# Nanobody edits against a DUF2794 domain-containing protein

The target was a DUF2794 domain-containing protein from a Rhodospirillaceae bacterium.

Target sequence: MSSFKEIPNNLLELDLSAFSKDDVKCIQDLGYKQRLCYRWFRYERSREPGHDQFVIYSGARGKTPYASYRIERHSDALYSLSSQRTGKNIATGRTIQSVIKHLPDDFFYSR

Starting nanobody, numbered sequentially along the chain: DVQLQASGGGSVQAGGSLRLSCVASQNISNPNPMGWYRQVPGSQRERVALIIDDFISYAGSVEGRFTISRDNAKNSIYLQMNNLKPEDSAVYYCRASARGDYWGQGTQVTVSS

Computed backbone of the complex, before any changes:
């Protein structure tokens, strides 16, 4: 007797756009590493049904210039990284790690 | 001041391998960013690999062929370069950040077909 396997409503509602707990830890850990490297780090999270985002900021301590980037999880379950200042897309990927590895040098080394 | 000594460059046939080493004169602990860059004359220096603690990033053109690693006890990073191509020919520089931004003197890699 074949069983009909219902697609759980929670699979269709689960959070394909929502960051996982591991995604959040990844961003927090990135910030921790930046602070140990003499850089300040802040992030802002905005979450809506079908869309989740971090805007992350980092700069050298005691300096005015800073880097800012947007990381989004979309309803198609893909992640994107874009410049917060220009809006231009930098990377798209299937994991948060696959997009943050494309963070430009000014996030890590800027004056 | 930190001094970085890069070594391991040389000439190799396409498809070959080289391992670059970079030794810092002082303890540069995790998570200080360290990385490898390369430059062909007349072009801007490009980031090839970056390591911060367990966070690693590669340029797309070398991903799957190059591996960066770090040995904190030896104040060193390495770049294992496999399946080398002529377009990988360049001067390779290591870079480290601590209280300043430091560059090694570079090591030439030449890949012939």
């Amino acid at each position: 007797m074949s069983s009909f396997k219902e697609i759980p409503n929670n699979l269709l509602e689960l959070d394909l756009s929502a960051f996982s707990k591991d995604d959040v830890k990844c961003i927090q850990d990135l910030g921790y590493k930046q602070r140990l490297c003499y850089r300040w780090f802040r992030y802002e999270r905005s979450r809506e049904p079908g869309h989740d985002q971090f805007v992350i900021y980092s700069g050298a301590r005691g300096k005015t210039p800073y880097a800012s980037y947007r990381i989004e999880r979309h309803s198609d379950a893909l992640y994107s990284l874009s410049s917060q200042r220009t809006g231009k897309n930098i990377a798209t990927g299937r994991t948060i790690q696959s997009v943050i590895k494309h963070l430009p040098d000014d996030f890590f080394y800027s004056r | 001041d930190v001094q970085l000594q890069a070594s391991g460059g040389g000439s190799v046939q396409a498809g070959g391998s080289l391992r670059l080493s970079c030794v810092a004169s002082q303890n540069i602990s995790n998570p200080n960013p360290m990385g490898w860059y390369r430059q062909v004359p007349g072009s801007q220096r490009e980031r090839v690999a970056l390591i911060i603690d367990d966070f690693i990033s590669y340029a797309g053109s070398v991903e799957g062929r190059f591996t960066i690693s770090r040995d904190n006890a030896k104040n060193s990073i390495y770049l294992q370069m496999n399946n080398l191509k002529p377009e990988d020919s360049a001067v390779y520089y290591c870079r480290a950040s601590a209280r300043g931004d430091y560059w090694g003197q570079g090591t030439q890699v030449t890949v012939s077909s």

All structures and binding outcomes here are predictions from modeled interfaces, with nothing measured experimentally.

## F55I

F55I, in CDR2, was predicted to boost binding and became the incumbent. Phe55 had rested against the target's Ile100, Lys101 and Phe108, whereas the smaller isoleucine kept only Lys101. Elsewhere, binder Asp101 gained contact with target Tyr109, while binder Pro31 and Ile52 lost target Cys37 and Lys33, respectively. The nanobody may have settled differently, but these contacts did not clearly explain the gain.

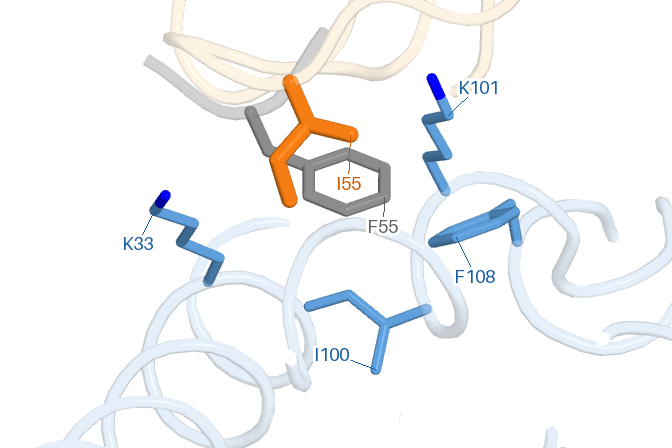
F55I near target Lys33, Ile100, Lys101 and Phe108, with the old side chain gray, the new one orange and target residues blue. Only one of the repeated predictions is pictured each time, with dashes for its possible hydrogen bonds; the description keeps to bonds found in a majority of the models.

## N32D

The CDR1 variant N32D scored below the incumbent. Asn32 had leaned on the target's Cys37, which aspartate only grazed. The two side chains are similar in size, so the likely cost was placing a negative charge beside a largely nonpolar residue.

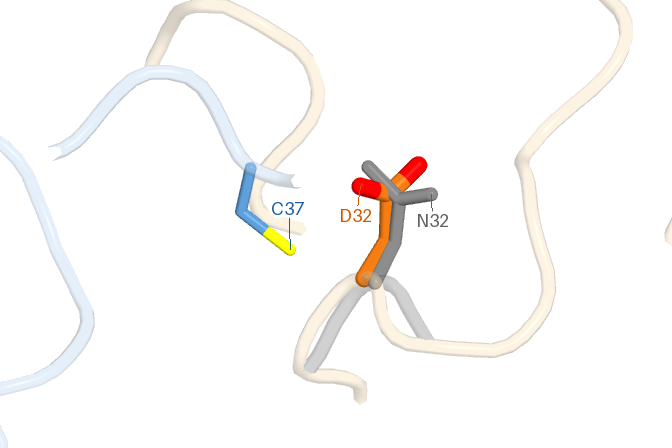
N32D beside target Cys37.

## S57R

S57R, in CDR2, was predicted to diminish binding sharply. Ser57 had touched the target's Lys101 and hydrogen-bonded to its backbone. With arginine, the complex could not be modeled reliably. A long, positively charged side chain next to that lysine was a plausible cause.

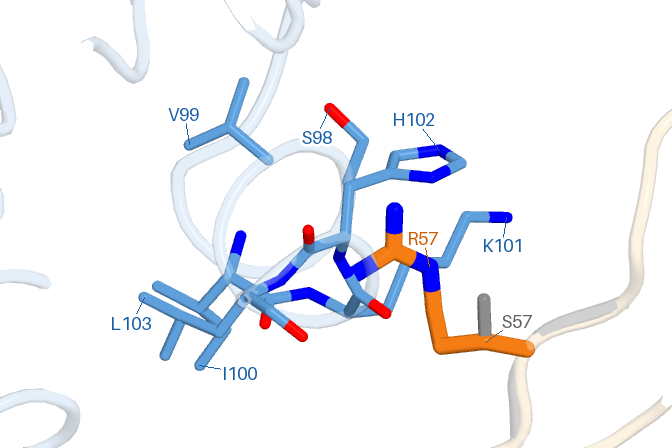
S57R overlaid on the incumbent's pose, near target Ile100, Lys101, His102 and Leu103.

## L50V

With L50V in CDR2, the design scored far below the incumbent. Leu50 had reached the target's Phe108, and the valine variant had no dependable binding pose. Valine is also hydrophobic but shorter, suggesting that this position needed enough length to meet the ring.

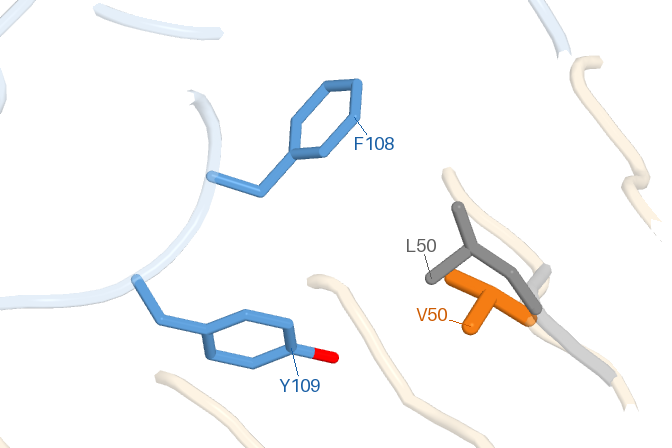
L50V with target Phe108 and Tyr109.

## P33Q

A large drop in binding was predicted for P33Q in CDR1. The binder's Pro33 had nestled among target Cys37, Phe108 and Tyr109, and glutamine left the placement uncertain. Proline offers a compact nonpolar ring and restrains the backbone, and a flexible polar residue probably sacrificed both benefits.

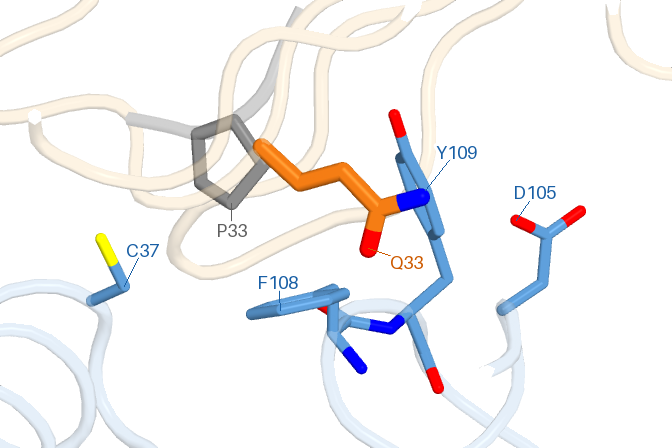
P33Q superimposed on the incumbent's pose, with target Cys37, Asp105, Phe108 and Tyr109.

## P31Q

P31Q, also in CDR1, scored about level with the incumbent and was not kept. Glutamine touched the target's Lys33 and Leu36, just as proline had. The salt bridge from binder Asp54 to target Lys33 disappeared at no evident cost, suggesting that it contributed little.

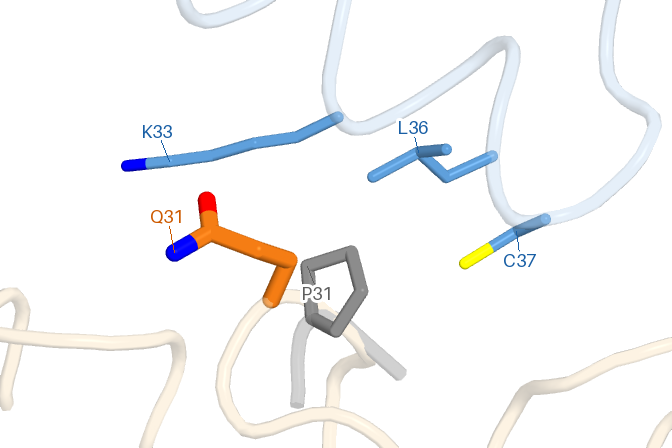
P31Q alongside target Lys33, Leu36 and Cys37.

## I55Q

Revisiting CDR2 with I55Q was predicted to diminish binding. Glutamine retained isoleucine's contact with target Lys101 and added target Gln97, while the backbone of binder Ile56 gained a hydrogen bond to that lysine. However, binder Leu50 lost target Phe108, and the Asp54 salt bridge vanished again. The new polar contacts apparently could not compensate for the lost hydrophobic packing.

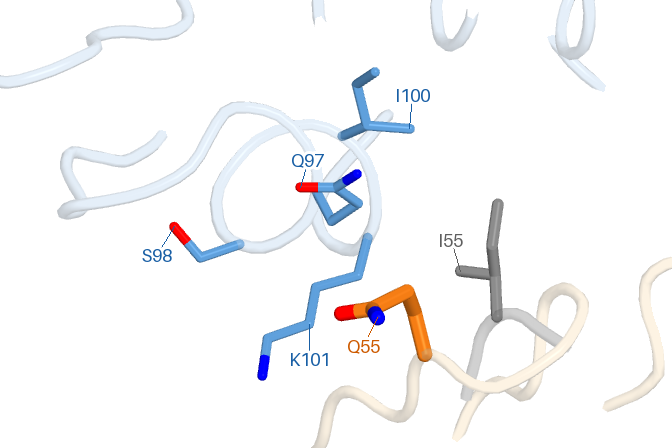
I55Q near target Gln97, Ile100 and Lys101.

## I56E/A98F/R99M/G100H

Combining I56E in CDR2 with A98F/R99M/G100H in CDR3 gave a variant that scored below the incumbent. Glu56 stayed as marginal to target Lys101 as isoleucine had been. Phe98 only skimmed target Cys37 and Tyr38, Met99 preserved arginine's contact with Tyr38, and His100 found no stable partner. The binder's Asp54 also lost its salt bridge. The added bulk built little new interface, though no single edit could be blamed.

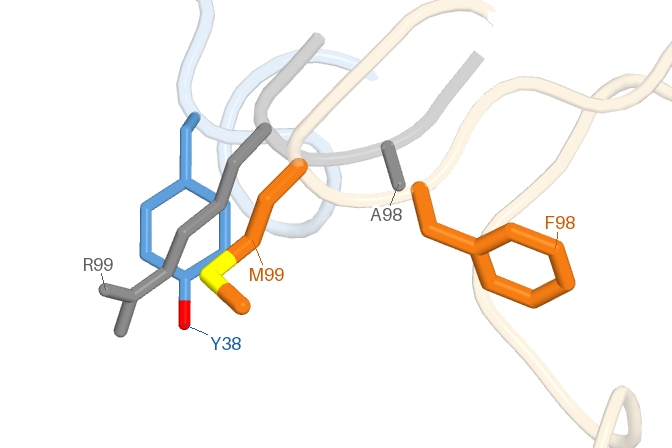
R99M and A98F beside target Tyr38.

## G35A/S57R/A96P/R99N

This set, spanning all three CDRs, was predicted to diminish binding greatly. Binder Gly35 and Ala96 had been at the fringe of target Tyr109, Ser57 had bonded to the Lys101 backbone, and Arg99 had lain against Tyr38. No trustworthy pose emerged for the variant. S57R had been similarly damaging alone, so the other edits could not be judged.

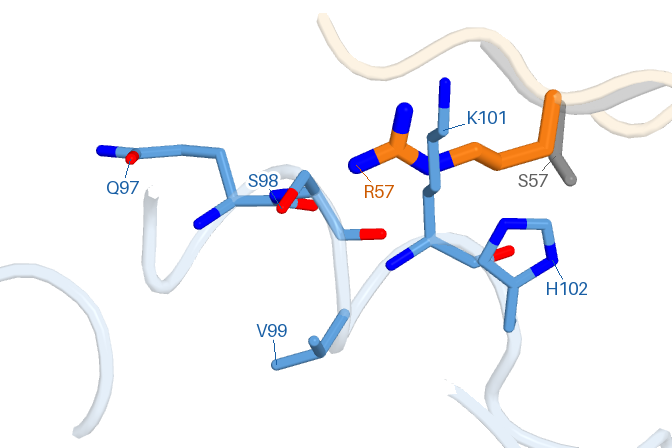
S57R placed on the incumbent's pose, near target Gln97, Lys101 and His102.

## I56L

I56L, in CDR2, scored above the incumbent and replaced it. Both isomers only brushed the target's Lys101, but the surrounding contacts shifted. Binder Asn32 met target Lys33, Ile55 reached target Gln97, and framework Arg47 gained a hydrogen bond to the Lys101 backbone. Meanwhile, binder Pro31 lost target Lys33 and Leu36, and Asp53 no longer nestled against Lys33. The benefit was probably indirect, perhaps through the shape of CDR2.

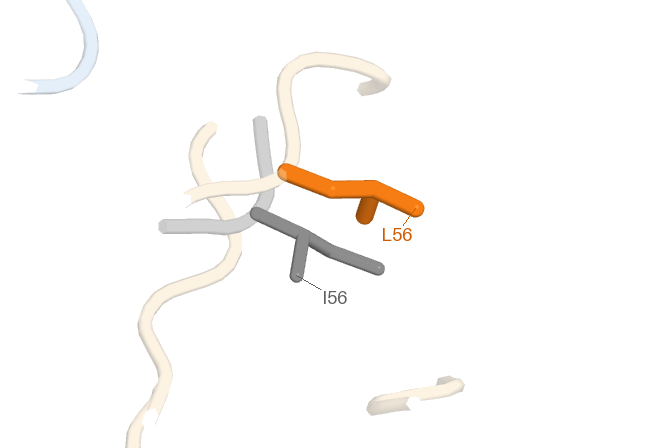
I56L, with no target residue close enough to be drawn.

## L50G/L56I/S57G/S97T

Three CDR2 edits, L50G/L56I/S57G, together with S97T in CDR3, scored far below the incumbent. The pose became unreliable. The glycines removed the side chains facing target Phe108 and Lys101 and may have loosened CDR2, while L56I undid the previous gain. Threonine also added a methyl group where binder Ser97 met target Tyr109. Their separate effects remained unknown.

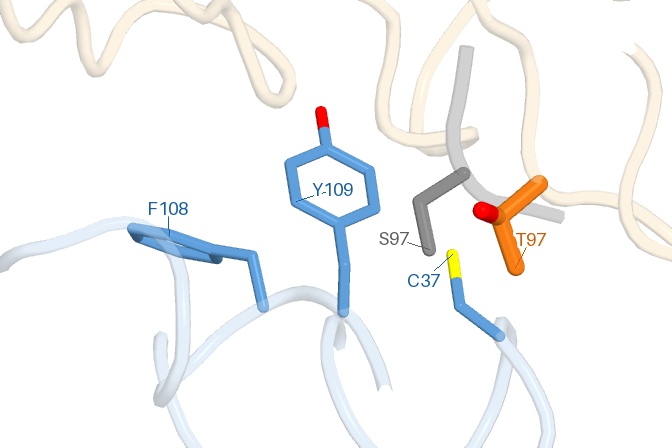
S97T with target Cys37, Phe108 and Tyr109.

## N32G/L50R/I52M/S57F

N32G in CDR1 plus L50R/I52M/S57F in CDR2 was predicted to boost binding, and all four edits were carried forward. Leu50 had by then been only lightly touching target Phe108 and Tyr109. Arg50 lay against Phe108, formed a salt bridge with target Asp105 and hydrogen-bonded to the backbone of target Lys101 and Leu103. Framework Arg47 gave up its bonds to those same backbone groups.

Met52 kept isoleucine's contact with Phe108 and added target Leu30. Phe57 traded serine's hydrogen bond for packing against target Lys101 and His102, so bulk was acceptable there in this setting. Gly32 lost asparagine's contact with target Lys33, and binder Pro33 exchanged packing against Tyr109 for a backbone hydrogen bond. Arginine's long stem and charged tip looked well matched to the site, but no variant isolated its contribution.

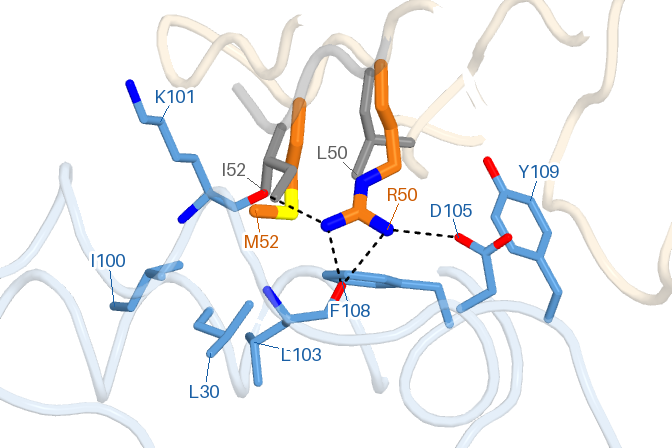
L50R and I52M among target Leu30, Lys101, Leu103, Asp105 and Phe108.

## P31D/P33Y/R50L/M52L

Binding was predicted to diminish steeply with P31D/P33Y in CDR1 and R50L/M52L in CDR2. No credible pose remained. Leu50 could not supply arginine's salt bridge or hydrogen bonds, and Tyr33 may have crowded the spot where proline met target Phe108. Leu52 altered another Phe108 contact, and Asp31 put a charge at the interface's edge. Any of these could have contributed.

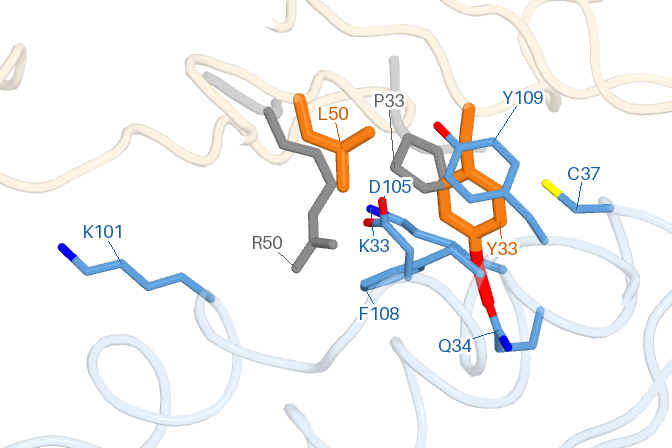
R50L and P33Y near target Cys37, Lys101, Asp105, Phe108 and Tyr109.

## N30F

The CDR1 edit N30F scored above the incumbent and took its place. Asn30 had made only glancing contact with target Leu36 and Cys37, and phenylalanine made no persistent contact at all. The neighboring binder Pro31, however, now sat against Cys37. A shift in the loop may have helped, since direct contacts could not account for the gain.

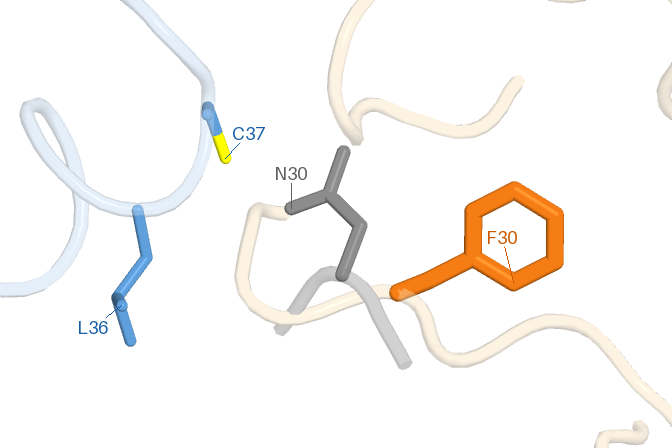
N30F with target Leu36 and Cys37.

## P33S/F57H/R95Q/S97T

This variant, which edited every CDR, scored well below the incumbent, a large loss. It could not be placed on the target with confidence. Binder Pro33 had met target Phe108, Phe57 had covered Lys101 and His102, and both Arg95 and Ser97 had touched Tyr109. R95Q also removed the charge behind a salt bridge to target Asp105. Disturbing so many contacts together was probably too much, and the culprit was unclear.

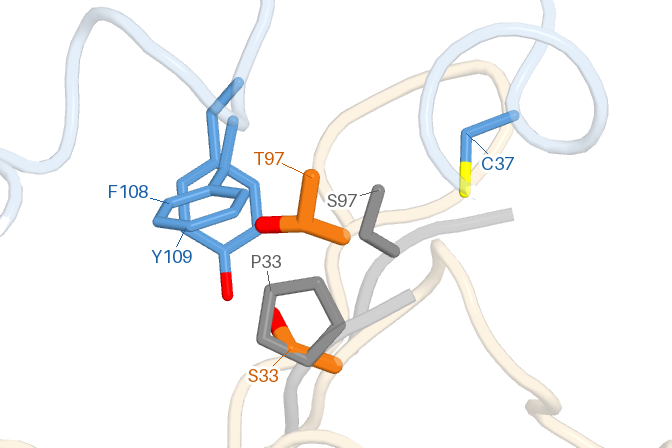
S97T and P33S laid over the incumbent's pose, with target Cys37, Phe108 and Tyr109.

## L56A

Trimming CDR2 with L56A was predicted to diminish binding. Alanine, like leucine, was only marginally in touch with target Lys101. Binder Met52 gained target Ile100 and Asp53 moved against target Lys33, so the contacts did not explain the loss. As with I56L, an effect on the nanobody's own conformation seemed likely.

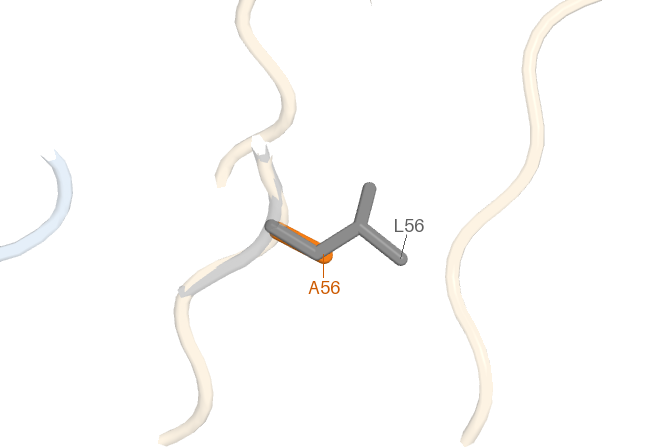
L56A, with no target residue near enough to show.

## M52A

M52A, another CDR2 truncation, scored below the incumbent. Methionine had pressed against the target's Phe108, while alanine kept no lasting contact. Its methyl group was presumably too short to reach a ring that isoleucine and methionine had both met.

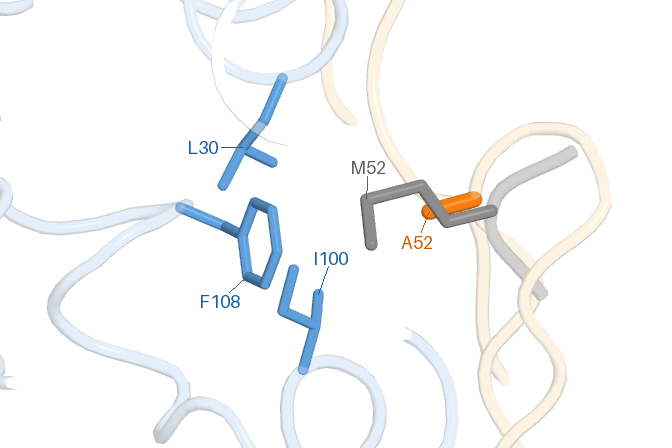
M52A near target Leu30, Ile100 and Phe108.

## R99D

R99D in CDR3 left predicted binding essentially unchanged, and the incumbent stayed. Aspartate lay against the target's Tyr38 as arginine had. Tolerance of a full charge reversal suggested that this contact depended little on electrostatics.

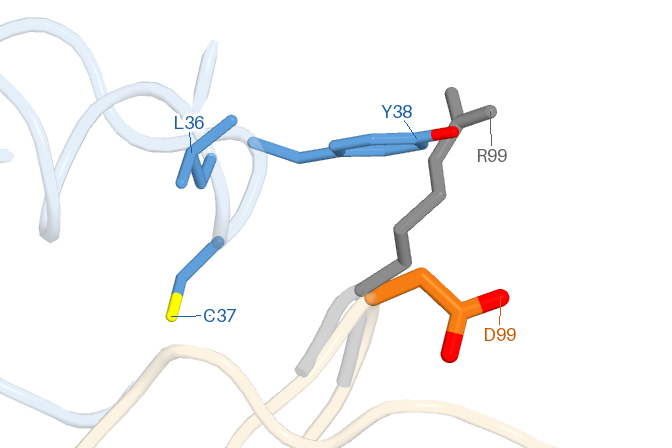
R99D beside target Leu36, Cys37 and Tyr38.

## The final design and what the target wants

The best design carried N30F/N32G/L50R/I52M/F55I/I56L/S57F. It scored far above the starting nanobody, with a confidently modeled interface.

Final sequence: DVQLQASGGGSVQAGGSLRLSCVASQNISFPGPMGWYRQVPGSQRERVARIMDDILFYAGSVEGRFTISRDNAKNSIYLQMNNLKPEDSAVYYCRASARGDYWGQGTQVTVSS

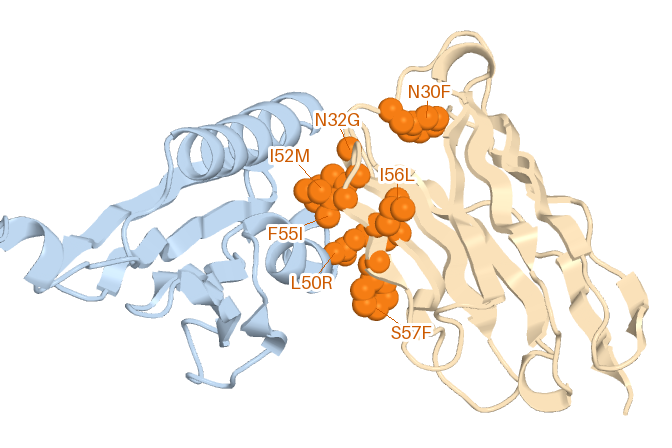
The final complex, with the target pale blue, the binder pale orange and side chains differing from the start as orange spheres.

The predictions favored nonpolar cover for the target's Phe108, supplied by a compact proline at binder position 33, a long hydrophobic residue at 52 and the stem of Arg50. Beside it, target Asp105 was met by positive charge from binder Arg47, Arg50 and Arg95 and a hydrogen bond from Tyr37. Arg50 also bonded to the target's backbone, while Arg95, Ser97 and Asp101 of the binder lined target Tyr109.

Around target Lys101, the models favored uncharged side chains: isoleucine over phenylalanine or glutamine at 55, and phenylalanine at 57 as part of a combined change. Phe30 and Leu56 were preferred despite little direct contact. Binder positions 31 and 99 appeared more forgiving, accepting glutamine and aspartate, respectively.

The predictions argued against shortening binder residues 50, 52 or 56, and against aspartate at 32, glutamine at 33 or arginine at 57. Every variant that replaced the binder's Pro33 scored far below its incumbent, although only P33Q tested that position alone.